# Mutating a minibinder against an XRE family transcriptional regulator

The target is an XRE family transcriptional regulator from Arcobacteraceae, or possibly one domain of it.

Target sequence: MENFEKVINKLKKALNVSTDKELAEKLNMKNNTFSERKRTSSLPHNEILSICITEKLDLNSIYTDNTILGKSINYKEEIINNLEIFDEKQIKYFYHLMEAEKIRN

Starting binder sequence: SVNEEAKAMIAEVRELFDIILRDLPLIQPKDIENIRRLANHEFLKTFRFVKNNPVSDEVKEKFKKLRKKHKKVIKALAEKKAAAQ

All structures and binding effects described here are predicted by computation, and none has been measured.

## Step 1: Pro25Asp

True or false: the binder mutation Pro25Asp strengthens binding?

False; predicted binding gets weaker. Neither proline nor aspartate at this position in the binder's first helix keeps a steady contact with the target, so the contacts do not explain the loss. The starting design remains the template, meaning the best design so far, on which each new mutation is made.

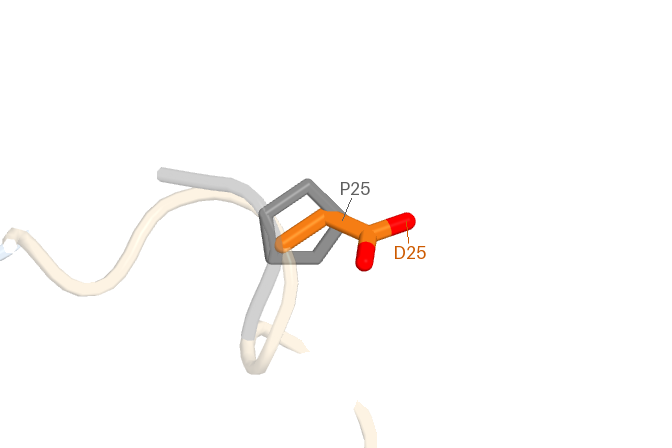
Pro25Asp, with the old side chain gray and the new one orange; target residues are blue in close-ups, but none is near enough to appear here. Only one of the repeated predictions is pictured each time, with dashes for its possible hydrogen bonds; some don't hold up in repeat predictions, and the text doesn't count them.

## Step 2: Leu16Phe

Should the Leu16Phe variant bind worse than the template?

Yes, it is predicted to bind far worse. Leu16, in the binder's first helix, only grazes target Asn46 and Leu49, and with phenylalanine the binder cannot be placed reliably. A rigid aromatic ring may need more room than this spot offers. The template keeps leucine.

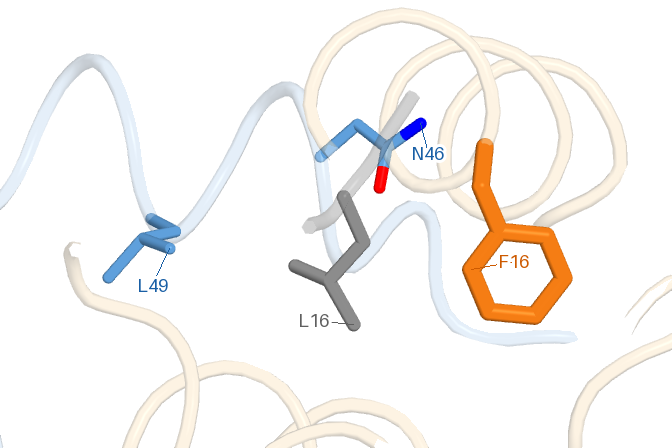
Leu16Phe, overlaid on the template's pose, with target Asn46 and Leu49.

## Step 3: Ile35Trp

Is Ile35Trp good or bad for binding?

Very bad, according to the prediction. Ile35, in the binder's second helix, rests against target Leu49 and Leu59, a natural match of aliphatic side chains. The tryptophan variant has no dependable bound arrangement, plausibly because its broad ring cannot reproduce that fit. The mutation is dropped.

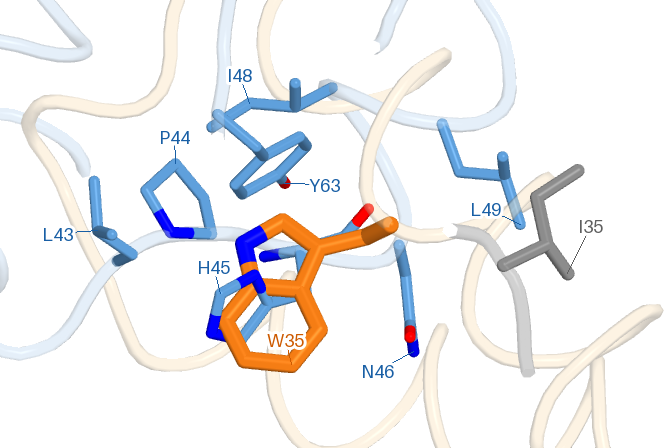
Ile35Trp, superimposed on the template's pose, with target residues including His45, Asn46, Leu49 and Tyr63.

## Step 4: Leu26Lys

Should Leu26Lys be considered a gain-of-binding variant?

No, it shows a large loss of predicted binding. Leu26, at the end of the binder's first helix, makes a nonpolar contact with target Ile53. With lysine the modelled complex becomes uncertain, perhaps because a charged side chain is a poor neighbour for isoleucine. Leucine stays.

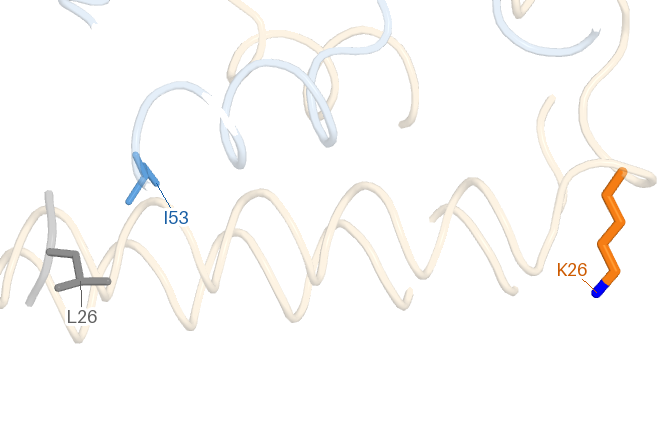
Leu26Lys, laid onto the template's pose, beside target Ile53.

## Step 5: Gln28Lys

True or false: Gln28Lys tightens binding to the target?

False; computed binding becomes much weaker. Gln28 lies in the loop after the binder's first helix and brushes target Lys56. The variant yields no trustworthy placement. Repulsion between the two lysines is a possible cause, though the original contact is slight. The template is unchanged.

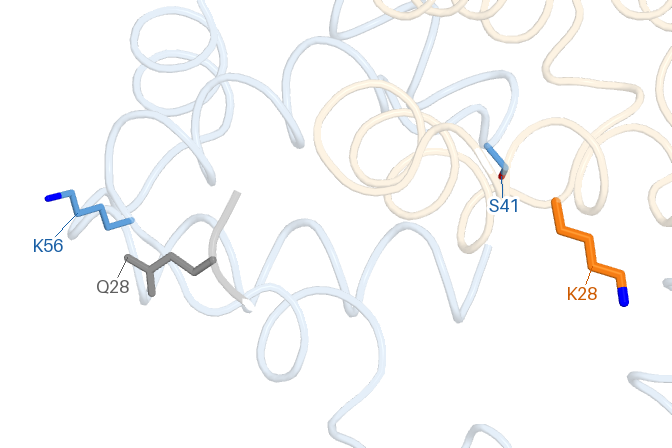
Gln28Lys, overlaid on the template's pose, with target Ser41 and Lys56.

## Step 6: Ile19Glu

Would Ile19Glu be expected to bind worse than the template?

Yes, far worse in the prediction. From the binder's first helix, Ile19 presses against target Asn46 and Leu49, whereas the glutamate variant has no well-defined binding mode. Burying a carboxylate against leucine would probably cost it favourable interactions with water and offer little in return. Isoleucine is retained.

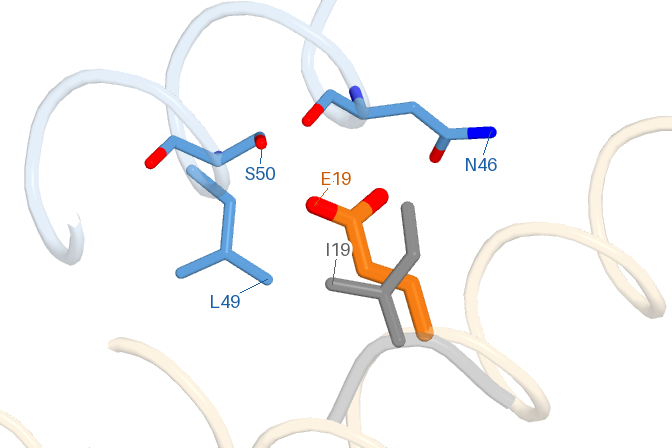
Ile19Glu with target Asn46, Leu49 and Ser50.

## Step 7: Glu15Tyr

Good or bad for binding: Glu15Tyr?

Bad, with a large predicted loss. Glu15, in the binder's first helix, lies against target Asn46 and hydrogen bonds to it. With tyrosine, the binder's position on the target is unresolved. The bulky ring may be hard to accommodate here, and the template keeps glutamate.

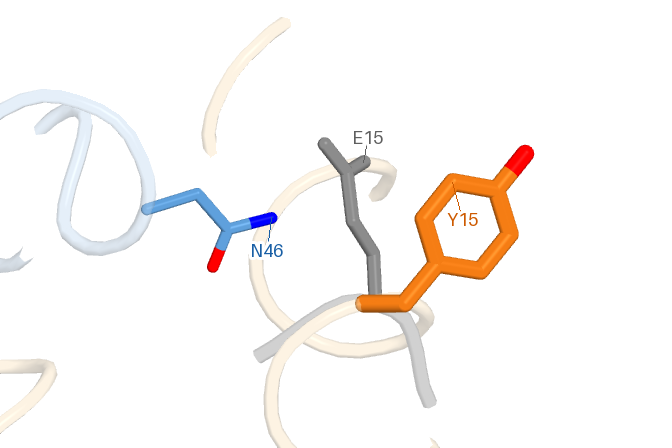
Glu15Tyr, superimposed on the template's pose, beside target Asn46.

## Step 8: Lys30Phe

Does Lys30Phe count as a gain-of-binding mutation?

No, predicted binding falls sharply. Lys30, early in the binder's second helix, lightly touches target Asp58 and Asn60. No convincing complex emerges with phenylalanine. A flexible, positive side chain probably suits these acidic and polar neighbours better than a hydrophobic ring does. Lysine stays.

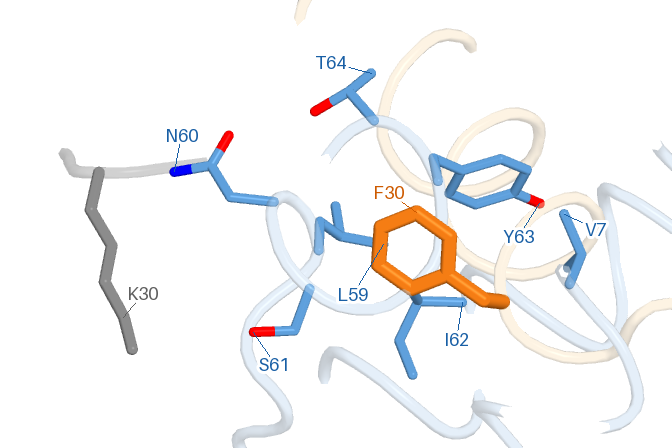
Lys30Phe, laid onto the template's pose, with target residues including Leu59, Asn60, Ser61 and Tyr63.

## Step 9: Asp31Phe

True or false: Asp31Phe improves binding?

False; binding is predicted to be far weaker. Asp31, in the binder's second helix, sits near the like charge of target Asp58, but it also nestles against target Leu59 and hydrogen bonds to that residue's backbone. The phenylalanine variant cannot be positioned with confidence. Losing the hydrogen bond and adding bulk may outweigh any relief from repulsion, and aspartate is kept.

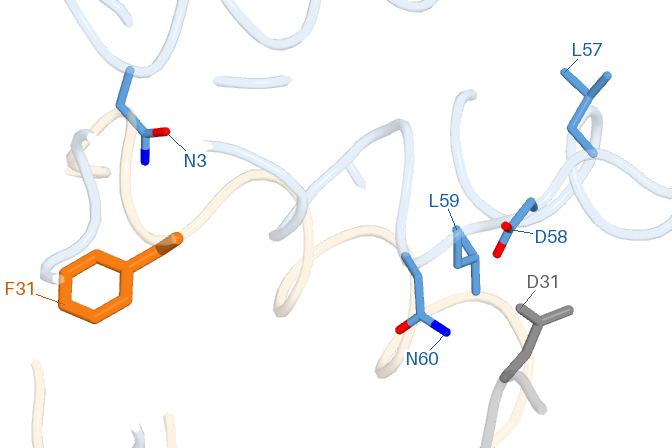
Asp31Phe, overlaid on the template's pose, with target residues including Asp58, Leu59 and Asn60.

## Step 10: Leu38Tyr

Should the Leu38Tyr variant bind less well than the template?

Yes, its modelled binding is much poorer. Leu38, in the binder's second helix, leans on target His45. Tyrosine can in principle stack with histidine, but this variant gives no reliable interface, suggesting that the longer, polar-tipped ring fits the space badly. It is not carried forward.

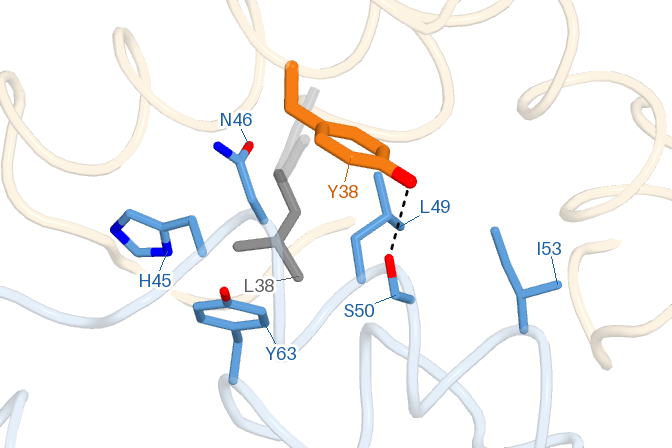
Leu38Tyr with target residues including His45, Asn46, Leu49 and Tyr63.

## Step 11: Ile35Met

Is Ile35Met good or bad for binding?

Bad, by a wide predicted margin. Binder Ile35 fits against target Leu49 and Leu59, while methionine leaves the bound arrangement in doubt. Since both methionine and tryptophan fare poorly here, hydrophobicity alone seems insufficient, and isoleucine's compact, branched shape may be what matters. The template keeps it.

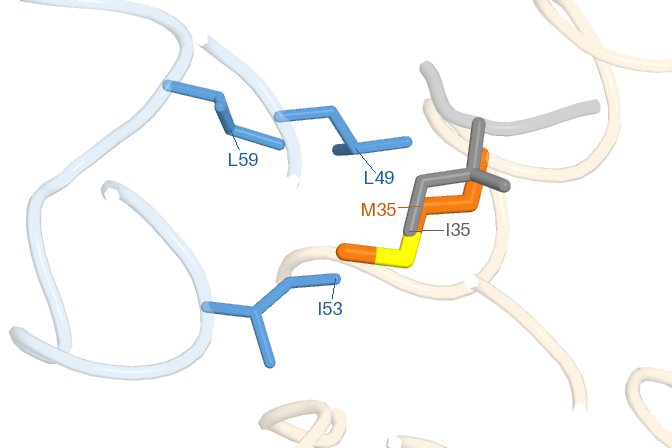
Ile35Met with target Leu49, Ile53 and Leu59.

## Step 12: Glu15Ile

Should Glu15Ile be considered a gain-of-binding variant?

No, predicted binding is about the same. Isoleucine gives up glutamate's hydrogen bond to target Asn46 but still lies against that residue, and binder Leu16 gains a backbone hydrogen bond with it. The glutamate's bond thus appears replaceable, which points to size or shape as tyrosine's problem at this position. With no clear gain, the template keeps Glu15.

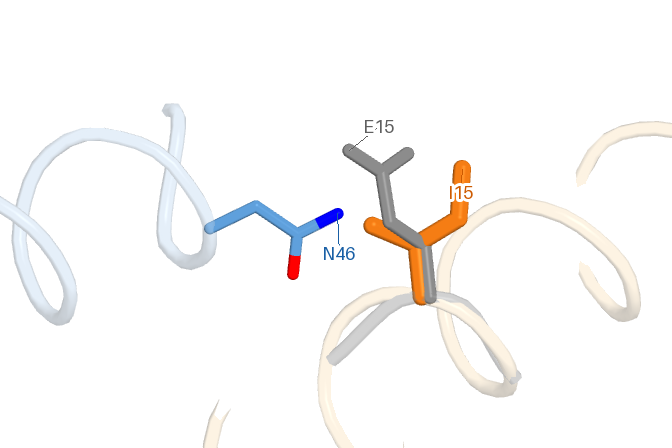
Glu15Ile beside target Asn46.

## Step 13: Arg48Gly

True or false: Arg48Gly strengthens binding to the target?

False; computed binding weakens greatly. Arg48, late in the binder's second helix, hydrogen bonds to target Asn81 and forms a salt bridge with target Glu84. The glycine variant has no credible placement. Glycine lacks the side chain for either interaction and tends to loosen helices, and both effects could contribute. Arginine remains.

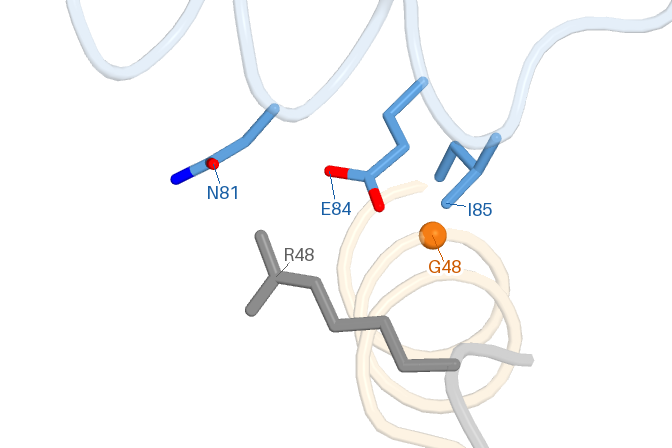
Arg48Gly, superimposed on the template's pose, with target Asn81, Glu84 and Ile85.

## Step 14: Asp23Leu

Would Asp23Leu be expected to bind worse than the template?

No, it is predicted to bind better. Asp23, in the binder's first helix, holds a charged side chain against hydrophobic target Ile53. Leucine keeps that contact and also reaches target Thr54, so the gain plausibly comes from covering a nonpolar surface with a nonpolar partner.

Other contacts shift too. Binder Arg37 gains a hydrogen bond to the backbone of target Lys71, while binder Ile19 loses its packing against target Leu49 and binder Leu26 its packing against target Ile53. The Asp23Leu variant becomes the template.

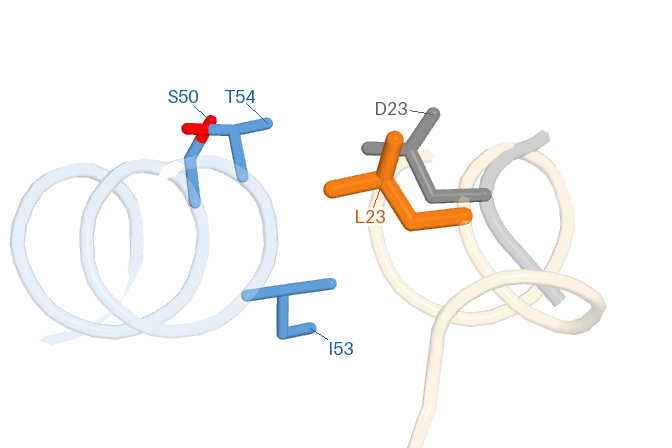
Asp23Leu with target Ser50, Ile53 and Thr54.

## Step 15: His41Gly

Good or bad for binding: His41Gly?

Bad; predicted binding falls far below that of the new template. His41, in the binder's second helix, rests on target Ile68, and with glycine the complex is no longer modelled with any certainty. Loss of the ring's contact surface, a floppier helix, or both may be responsible. The template keeps His41 along with Leu23.

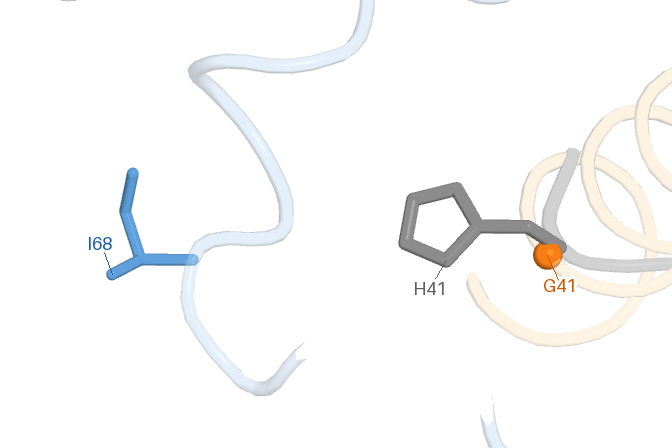
His41Gly beside target Ile68.

## Step 16: Phe47His

Is Phe47His a gain-of-binding mutation?

No, it brings a large predicted loss. In the template, Phe47 of the second helix lies against target Glu84 and Ile85. The histidine variant has no clear binding mode. Its smaller, more polar ring is probably a poor substitute next to the target's isoleucine, and phenylalanine stays.

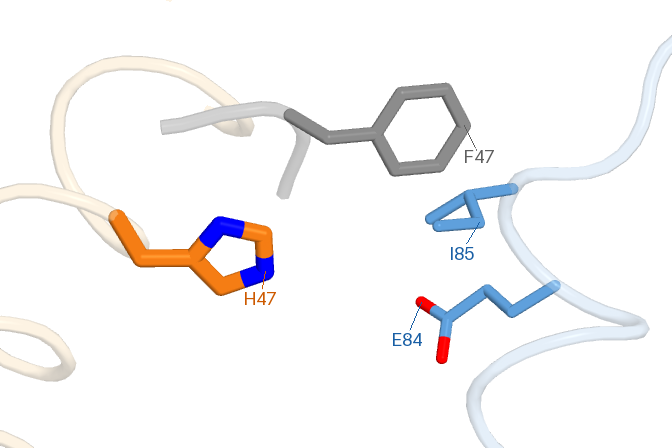
Phe47His, laid onto the template's pose, with target Glu84 and Ile85.

## Step 17: Glu42Gln

True or false: Glu42Gln strengthens binding?

True, predicted binding improves. At this position in the binder's second helix, glutamate and glutamine alike only skim target His45. Elsewhere, binder Glu15 comes close to the like charge of target Glu47, which would ordinarily be unfavourable. Removing a negative charge while keeping the side chain's size may help, but the contacts do not explain the gain. Glu42Gln joins the template.

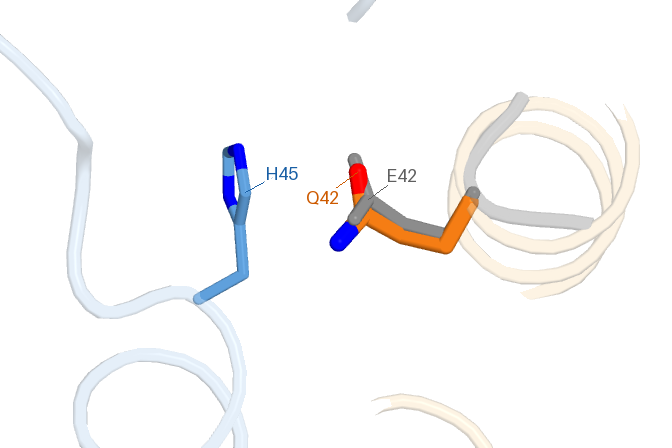
Glu42Gln beside target His45.

## The resulting design

Which design is best overall?

The binder carrying Asp23Leu and Glu42Gln. It is predicted to bind far better than the starting design, and its interface is modelled with confidence.

Final binder sequence: SVNEEAKAMIAEVRELFDIILRLLPLIQPKDIENIRRLANHQFLKTFRFVKNNPVSDEVKEKFKKLRKKHKKVIKALAEKKAAAQ

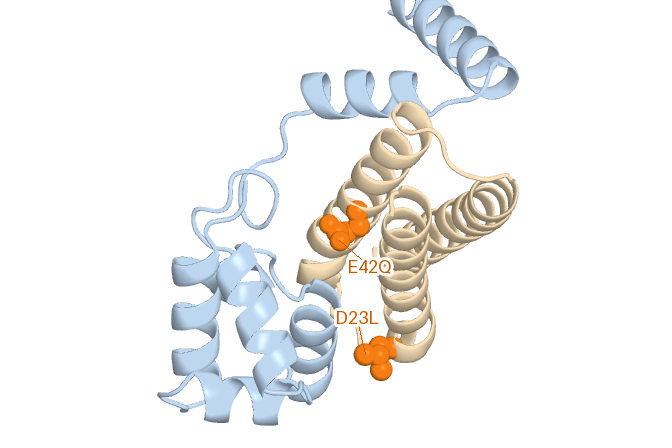
The whole final complex, with the target pale blue, the binder pale orange, and the side chains from Asp23Leu and Glu42Gln as orange spheres.

## What does this target want from a binder?

The predictions favor aliphatic side chains over the patch formed by target Leu49, Ile53 and Leu59. In the final design, binder Ile20, Leu23, Ile27 and Ile35 cover it. Alongside them, binder Leu16 and Ile19 meet target Asn46, and binder Leu38 meets target His45 and Leu69. Shape appears especially important at binder position 35, where isoleucine is preferred even to methionine.

They also favor keeping binder His41 against target Ile68, and a hydrophobic ring at binder position 47 against target Glu84 and Ile85, with binder Phe43 and Leu44 touching the same target helix. Among polar residues, they favor binder Arg48 for target Asn81 and Glu84, and binder Lys30, which ends up in a salt bridge with target Asp58. A small polar residue seems to suit binder position 31, and glutamine does better than glutamate at 42.

On the binder, the predictions argue against the aromatic replacements tried at 15, 16, 30, 31, 35 and 38, acidic residues at 19, 23 and 25, lysine at 26 and 28, and glycine at 41 and 48. Most of those variants give no reliable complex, so the chemical reasons remain inferences.